Nanobody variants against an HpcH/HpaI aldolase/citrate lyase domain protein

The target was an HpcH/HpaI aldolase/citrate lyase domain-containing protein, possibly a single domain of it, and the binder was a 125-residue nanobody. Every structure and binding effect described here was predicted by computation, not measured.

Target sequence: MKDLKQLITNGEQVVGCSIRYGSNKEDIEKLLDYYDYDFICVDSQHSPTNEDYLMKICEAAYELDKPIHYRIDHRRHAYLIGNYLDHGPTIIEVPQSEDFNLVREARDNFYYRPEGVRSWGGAGRPSGKKETDQNMLGYPKWWNKTGVLMIQLESLNAINNIPIFSLEGVDCFSWGPGDLGVDRSFHPEHPFAKTNDTAIEHAVKLCEENGKKLCVRHYDRTLRNKFFDLGATVLMENREMEGKLDPDMPFY

Starting nanobody: QVQLVESGGGLVQAGGSLRLSCAASGFTYEIRAMAWFRRAPGKEREFVAAIRSSLSKTYYADSVKGRFTISRDHAKNTVSLQMNSLRPEDTAVYYCAAVAEVYGKDADEDLYNYWGQGTRVTVSA

Predicted complex (target, then binder):
């Protein structure tokens, strides 16, 4: 399995793809036979994903040597991140992270001691088995250097707070184009409100100044190079939404 | 400019081995697949092997399975082809190919946007 944390930290280009609730191993195999993706994205915020499904899809992804990204169902559940991680994802995205205390709570529950407070639950996890000891001494050390923590930005104010949110252990910020587009429409006077592109460029600048990276979620694979040119280095794509967006909507 | 530079071609006795190398430079975007194709005298260019960036997933033409091994150094954007148990029918010009985005089948010549100039491999009886 690729070390995505190292790739992201180095500013190398990394691309994931969303799957819908109910996708199975065969669906993921077909996707990966036709396209080249570094990770698979599973969403709990806007889907009925439950723990049983998450465990099943993570087992399938382990057999395919593919990391699972999991967006948790609600920002206030950041204290449950350790439990979610025990189901097998290696990338966590915390939605709508508009508060320093939420970002700190997410970081603290993502990492084992000394970097955080995640509790060791034993050697049942699908990731990292052959690269580390499967015990309370080896696995936490490996995890703290391997797991990827993403903080999703969904307002203009959250973008301006990137410096405050750039805690040690936060790997990248992600772009929430739907809610951010709505926020932009209510603040037309804001310096970054003119386009999503100007907001992205500003977010990239703040990320670079603080040693972090920006992830863009988008729905049109042909725009991949545009987002790289704006300075994002992590992308999340969605093959089911490609070509379905209303061009008058402020989505990516 | 984007460049692919092959090396390692030459004359070898049947049953022998060669290692081809291809260095990619000038890419702005991540190279998602690299491949080797070959053209034998009087024939059309044909697929030999490919490797993807994710999972290091590999693909081989049936005629070379078990004899050839493709590998990639991601950090150097270098792809290699280890050719063992060479046969006279492996005599060809070998071309390195690359693409920034995989959108199709790895054996399809039309997938690849960037090509090297080729390196000649001659396998004597």
């Amino acid at each position: 399995m690729k070390d995505l944390k190292q790739l992201i930290t180095n500013g190398e280009q990394v691309v994931g793809c969303s799957i819908r609730y109910g996708s199975n191993k065969e669906d993921i195999e077909k996707l990966l036979d036709y396209y080249d993706y570094d990770f698979i994205c599973v969403d709990s915020q806007h889907s009925p994903t439950n723990e049983d499904y998450l465990m099943k899809i993570c087992e399938a992804a382990y057999e395919l040597d593919k990391p699972i990204h999991y967006r948790i169902d609600h920002r206030r559940h950041a204290y449950l991140i350790g439990n979610y991680l025990d189901h097998g994802p290696t990338i966590i995205e915390v939605p709508q992270s508009e508060d320093f205390n939420l970002v700190r709570e997410a970081r603290d529950n993502f990492y084992y001691r000394p970097e955080g407070v995640r509790s060791w639950g034993g050697a049942g996890r699908p990731s990292g088995k052959k690269e580390t000891d499967q015990n309370m001494l080896g696995y936490p050390k490996w995890w703290n250097k391997t797991g990827v923590l993403m903080i999703q930005l969904e307002s203009l104010n959250a973008i301006n707070n990137i410096p405050i949110f750039s805690l040690e252990g936060v790997d990248c910020f992600s772009w929430g184009p739907g809610d951010l587009g709505v926020d932009r429409s209510f603040h037309p006077e804001h310096p970054f409100a003119k386009t999503n592109d100007t907001a992205i460029e500003h977010a990239v600048k703040l990320c670079e100044e603080n040693g972090k990276k920006l992830c863009v979620r988008h729905y049109d694979r042909t725009l991949r190079n545009k987002f790289f040119d704006l300075g994002a280095t992590v992308l999340m794509e969605n093959r089911e939404m490609e070509g379905k967006l209303d061009p008058d909507m402020p989505f990516y | 400019q984007v460049q692919l530079v092959e090396s390692g071609g030459g004359l070898v006795q049947a049953g022998g081995s060669l290692r081809l190398s291809c260095a990619a430079s000038g890419f702005t975007y991540e190279i998602r697949a690299m491949a080797w194709f070959r053209r034998a005298p009087g024939k059309e260019r044909e697929f030999v092997a490919a490797i993807r960036s994710s999972l290091s997933k590999t693909y081989y033409a049936d005629s070379v399975k078990g004899r050839f091994t493709i590998s990639r150094d991601h950090a150097k954007n270098t792809v290699s082809l280890q050719m063992n148990s060479l046969r006279p029918e492996d005599t060809a010009v070998y071309y390195c190919a690359a693409v920034a985005e995989v959108y199709g089948k790895d054996a399809d010549e039309d997938l690849y946007n960037y090509w090297g100039q080729g390196t000649r491999v001659t396998v004597s009886a």

Numbering runs sequentially along each chain and follows no antibody scheme. The site centred on target residues L32 to D38, where a helix runs into a loop, with acidic D33, D36 and D38 set among tyrosines. Around this stretch lay the target's K2, E12 and Q13, a loop carrying D65 and K66, and a helix bearing R221, R224, N225, F228 and D229.

Each design made one edit to the current lead, meaning the best design up to that point. At first this was the starting nanobody.

1. G104→N put a small amide side chain into CDR3, where the glycine had made a backbone-to-backbone hydrogen bond with the target's Y34. The design ranked worse than the start and was dropped. It gave no reliable pose from which to read new contacts. Glycine can adopt backbone angles that other residues find costly, so the loop may have needed that freedom to meet Y34.

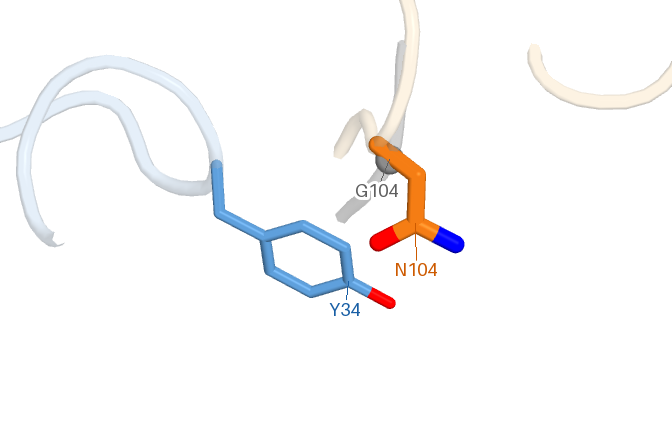
G104→N laid onto the earlier design's pose, with the old residue in gray, the new side chain in orange and the target's Y34 in blue. Here and below, any dashes link polar atoms that lie close in one sampled model; some don't hold up in repeat predictions, and the text doesn't count them.

2. E101→W replaced a CDR3 glutamate that lay against the target's R221 and R224 and formed a salt bridge with R221. Computed binding went down, so the glutamate stayed. The variant could not be placed on the target with confidence. A negative charge suits a pair of arginines, and a bulky neutral ring was probably a poor substitute.

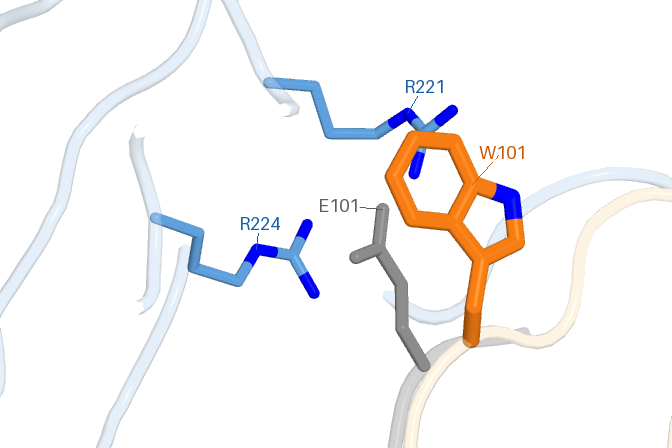
E101→W overlaid on the earlier pose, with target residues R221 and R224.

3. R52→E reversed a charge in CDR2. The arginine had hydrogen-bonded to the backbone of the target's L32, D33 and Y35 and rested against D36. This design underperformed the start in silico and was set aside, its binding mode uncertain. Arginine can donate hydrogen bonds to the carbonyls exposed at the end of a helix. Glutamate cannot, and the nearby aspartates would probably repel it as well.

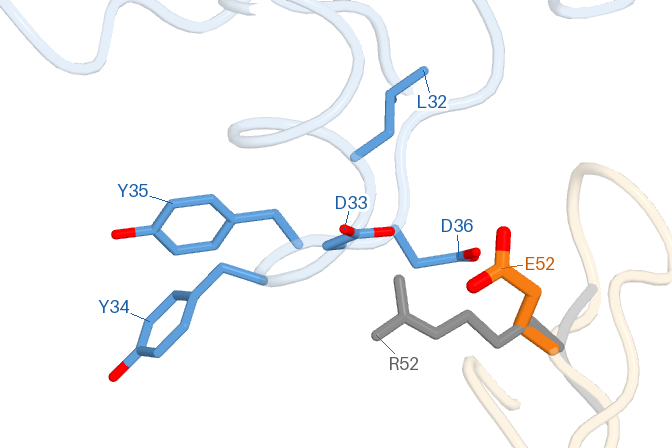
R52→E on the earlier pose, beside target residues L32 through D36.

4. A100→L enlarged a CDR3 residue that had no consistent contact with the target. Predicted binding was stronger, and this design became the current lead. The leucine only grazed the target's R224, but its binder neighbour E101 gained a salt bridge to that arginine. The benefit may therefore have been indirect, with the larger side chain settling the loop so that the glutamate was better placed.

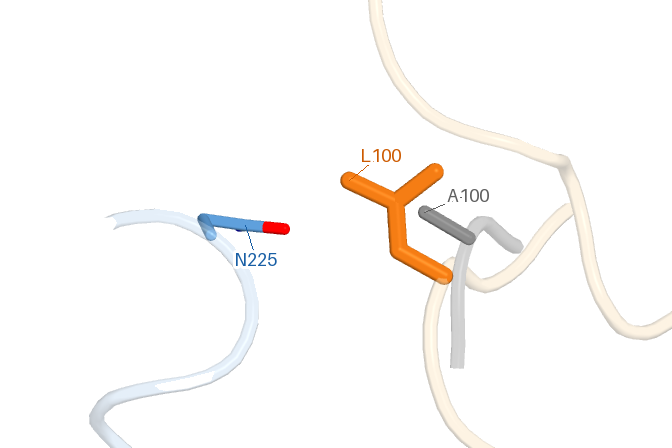
A100→L, shown with the target's N225.

5. R32→F, made on the lead carrying L100, removed a CDR1 arginine that formed salt bridges with the target's D36 and D38 while sitting near the like charge of the target's R224. Computed binding fell sharply, and the edit was rejected. No dependable pose emerged. Any relief from repulsion by R224 was apparently small beside the cost of facing the aspartates with a nonpolar ring.

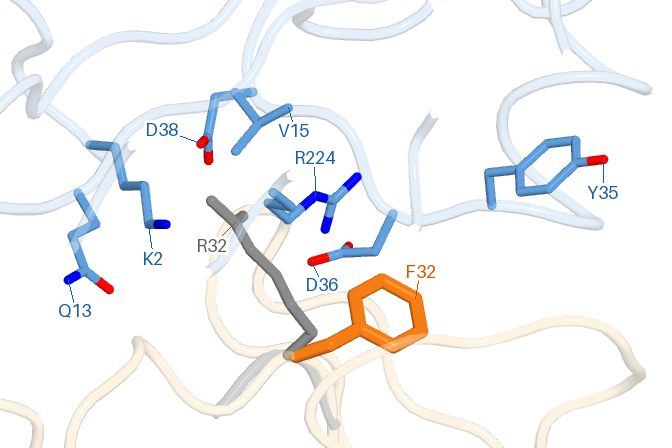
R32→F superimposed on the earlier pose, among target residues including Q13, D36, D38 and R224.

6. G104→W placed the largest side chain at the CDR3 glycine whose backbone paired with that of the target's Y34. The design ranked far worse than the current lead and went no further. Its position on the target was unresolved. The indole may have been hard to accommodate, although the loss of glycine's flexibility could account for both this result and the asparagine one.

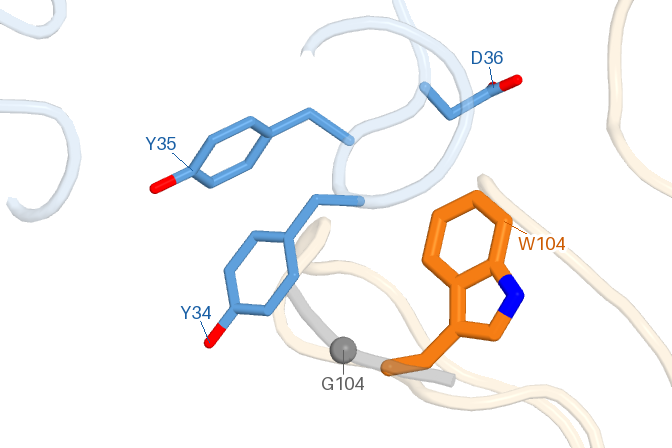
G104→W laid onto the earlier pose, near the target's Y34, Y35 and D36.

7. G104→S made a much smaller change to the same glycine, again at the backbone hydrogen bond to the target's Y34. Predicted binding was much weaker, and the lead kept its glycine. There was no trustworthy pose to inspect. Since serine adds little bulk, crowding alone seemed a less likely explanation than a preference for glycine's backbone geometry.

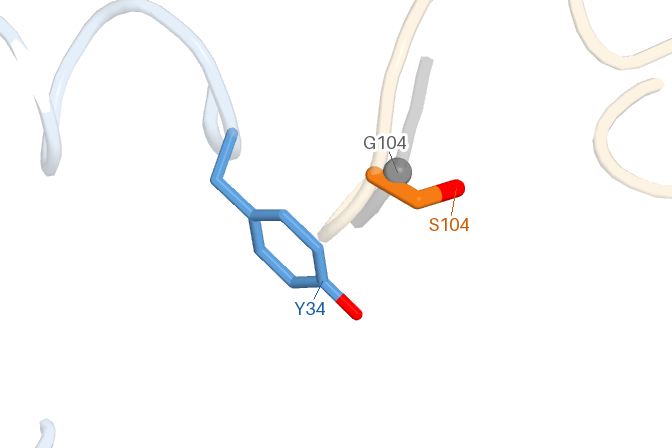
G104→S overlaid on the earlier pose, next to the target's Y34.

8. V99→A trimmed a residue near the start of CDR3 that made no lasting contact with the target. Computed binding went up, and the design, now carrying A99 and L100, became the current lead. The alanine had no steady contact either. Elsewhere, the binder's K57 gained a salt bridge with the target's D33, while the binder's E101 lost one with the target's R239. A smaller side chain may have let the loops sit differently, but the contacts did not clearly explain the gain.

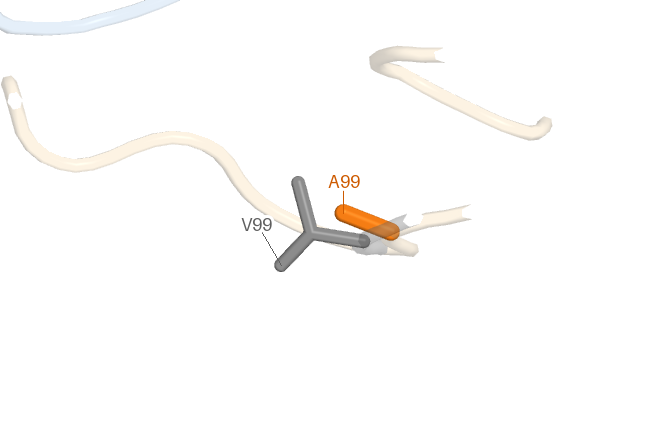
V99→A, with no target residue near enough to be drawn.

9. G104→S was applied to the lead with A99, in which the glycine still bonded to the backbone of the target's Y34. The design underperformed by a wide margin in silico and was discarded. Once more the serine variant had no convincing placement, which suggested that trimming binder position 99 had not eased the constraint at 104.

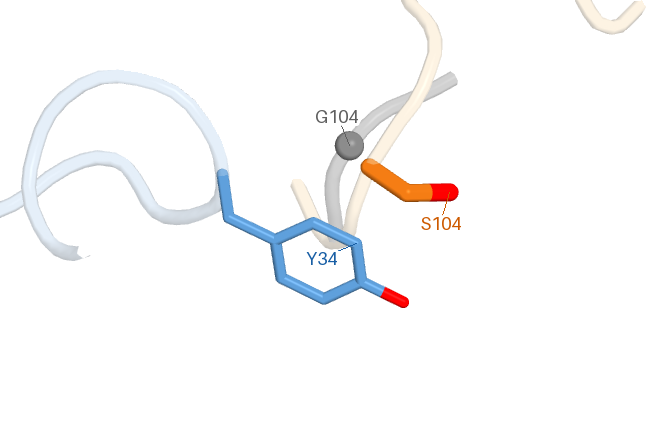
G104→S on the earlier design's pose, with target residue Y34.

10. V102→W swapped a compact CDR3 side chain, which sat against the target's D36, for a large aromatic one. The edit was expected to hurt binding, so valine was retained. The tryptophan touched both Y35 and D36 of the target, and the binder's R52 gained a salt bridge with D36, but the binder's L55 lost its contact with the target's D65. Fitting the ring may have shifted CDR2 unfavorably. Whatever the cause, new contacts were no guarantee of a better prediction.

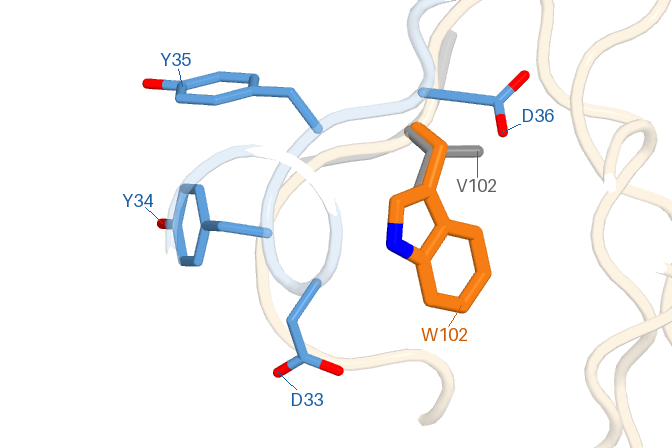
V102→W beside the target's D33, Y34, Y35 and D36.

11. G104→W was also made on the lead carrying A99 and L100, replacing the glycine that met the main chain of the target's Y34. Computed binding dropped steeply, leaving the lead unchanged. The complex could not be modelled with confidence. Serine and tryptophan had now fared alike in both backgrounds, which pointed toward the loss of glycine as their shared problem.

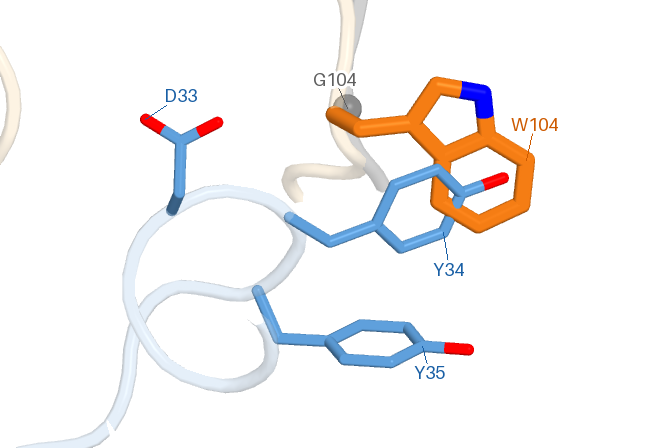
G104→W superimposed on the earlier pose, with target residues D33, Y34 and Y35.

12. Y29→F took the hydroxyl off a CDR1 tyrosine that lay against the target's N225, F228 and D229 and hydrogen-bonded to D229. The design ranked far worse and was not kept. No reliable pose showed where the phenylalanine went. Because the ring was preserved, the result implicated the hydroxyl, probably through its bond to the aspartate.

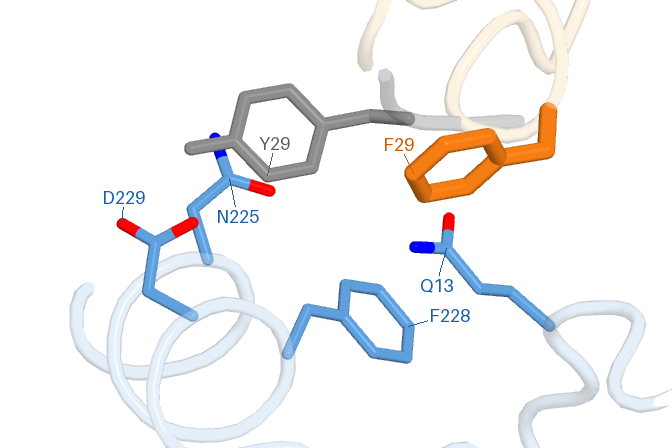
Y29→F laid onto the earlier pose, with the target's Q13, N225, F228 and D229.

13. Y29→T offered a hydroxyl on a short, branched side chain in place of the tyrosine that reached the target's N225, F228 and D229. Predicted binding was far weaker, so tyrosine stayed. This variant's contacts were also uncertain. Threonine was probably too short to cover the helix or reach D229, and together with the phenylalanine result this suggested that the position needed both ring and hydroxyl.

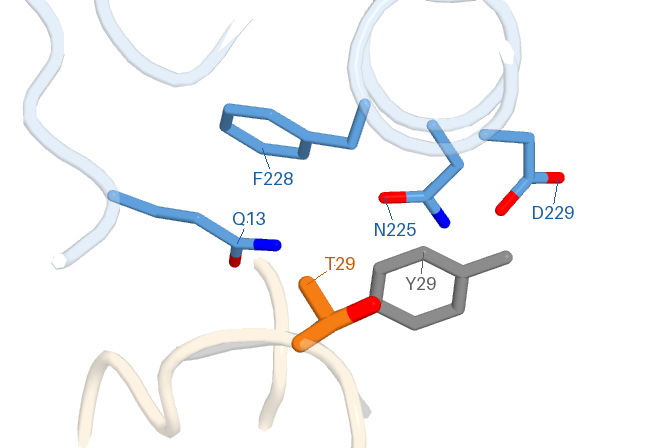
Y29→T on the earlier pose, near target residues Q13, N225, F228 and D229.

14. E30→R reversed a charge in CDR1. The glutamate had hydrogen-bonded through its backbone to the target's Q13 and sat close to the target's E12, another acid. The design outperformed the current lead in silico and replaced it. Arginine kept the backbone bond, lay against Q13, added a hydrogen bond to that residue's backbone and formed a salt bridge with the target's D38. These gains, with the end of the repulsion from E12, probably outweighed its closeness to the target's positively charged K2.

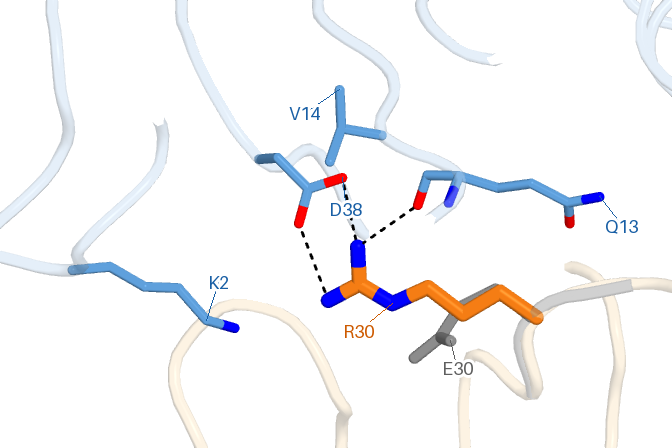
E30→R, shown with the target's K2, Q13, V14 and D38.

15. G104→Y, made on the lead that now included R30, put a phenol ring at the glycine bonded to the backbone of the target's Y34. Computed binding went down, and the edit was left out. Here a pose was available: the tyrosine kept the backbone bond and leaned against Y34. However, the binder's Y103 lost its own backbone hydrogen bond to Y34, and the binder's R52 no longer rested on the target's D36. A large side chain could thus fit in this model, but seemingly at the price of disturbing the surrounding interface.

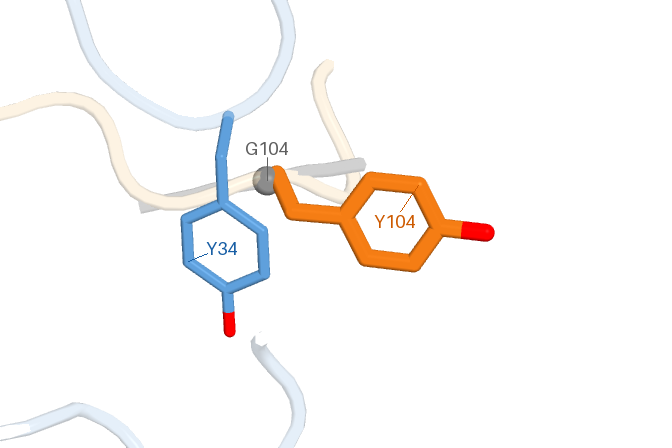
G104→Y next to the target's Y34.

16. S54→T added a methyl group to a CDR2 serine. The serine had hydrogen-bonded to the target's D36 through both backbone and side chain, bonded to the backbone of Y37 and touched D38. The design ranked worse, and serine was kept. Threonine preserved the bonds to D36 and lay against D36 and D38, but the bond to Y37 was gone. The methyl may have turned the hydroxyl away from the orientation that served both partners.

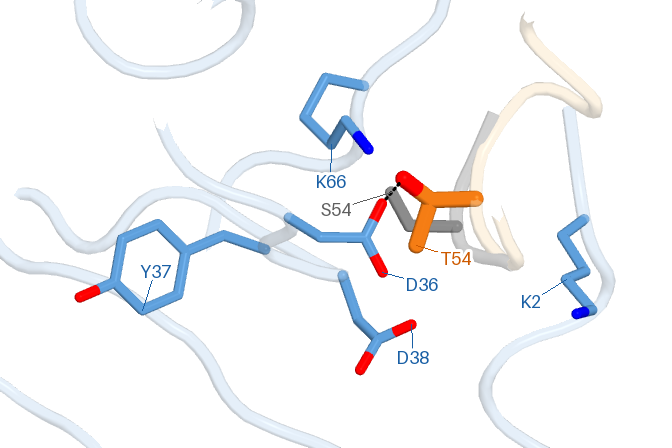
S54→T among the target's K2, D36, Y37, D38 and K66.

The best design overall was design 14, which combined V99→A, A100→L and E30→R. It ranked far better than the start in predicted binding, and its modelled interface was moderately confident.

Final nanobody: QVQLVESGGGLVQAGGSLRLSCAASGFTYRIRAMAWFRRAPGKEREFVAAIRSSLSKTYYADSVKGRFTISRDHAKNTVSLQMNSLRPEDTAVYYCAAALEVYGKDADEDLYNYWGQGTRVTVSA

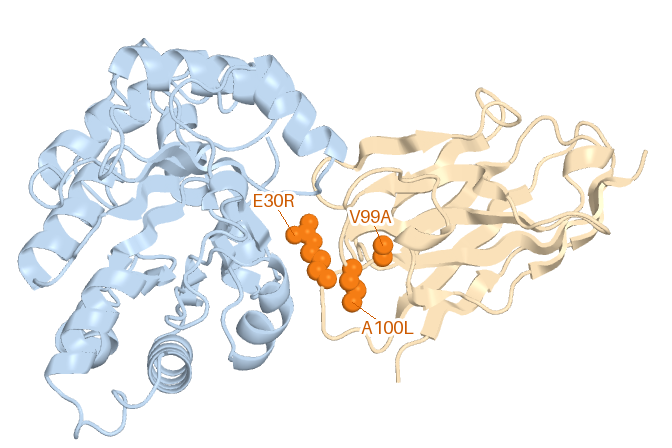
The whole final complex, with the target in pale blue, the binder in pale orange and the side chains that differ from the start as orange spheres.

The predictions favored a binder that met the target's acidic stretch with positive charges and hydrogen-bond donors. Arginines at binder positions 30 and 32 paired with the target's D38, the latter also with D36, while an arginine at 52 and a serine at 54 engaged the backbone of that stretch. The binder's K57 and framework K76 formed salt bridges with the target's D33 and E12 respectively, and its Y103 lay against the target's Y34 and Y35, though none of these binder residues was edited. Toward the target helix running from R221 to D229, the predictions favored a glutamate at 101 facing R221 and a tyrosine at 29, with its ring on the helix and a hydrogen bond to D229.

Elsewhere in CDR3, they favored alanine at 99 and leucine at 100, both with little or no direct contact, a compact valine at 102, and glycine at 104 over every replacement tried. The changes to avoid, by these predictions, were breaking the charge pairs at 32 and 101, putting an acid at 52, adding bulk at 102 and giving 104 a side chain. Even conservative edits such as Y29→F and S54→T were expected to hurt, probably because those positions depended on a precisely placed hydroxyl.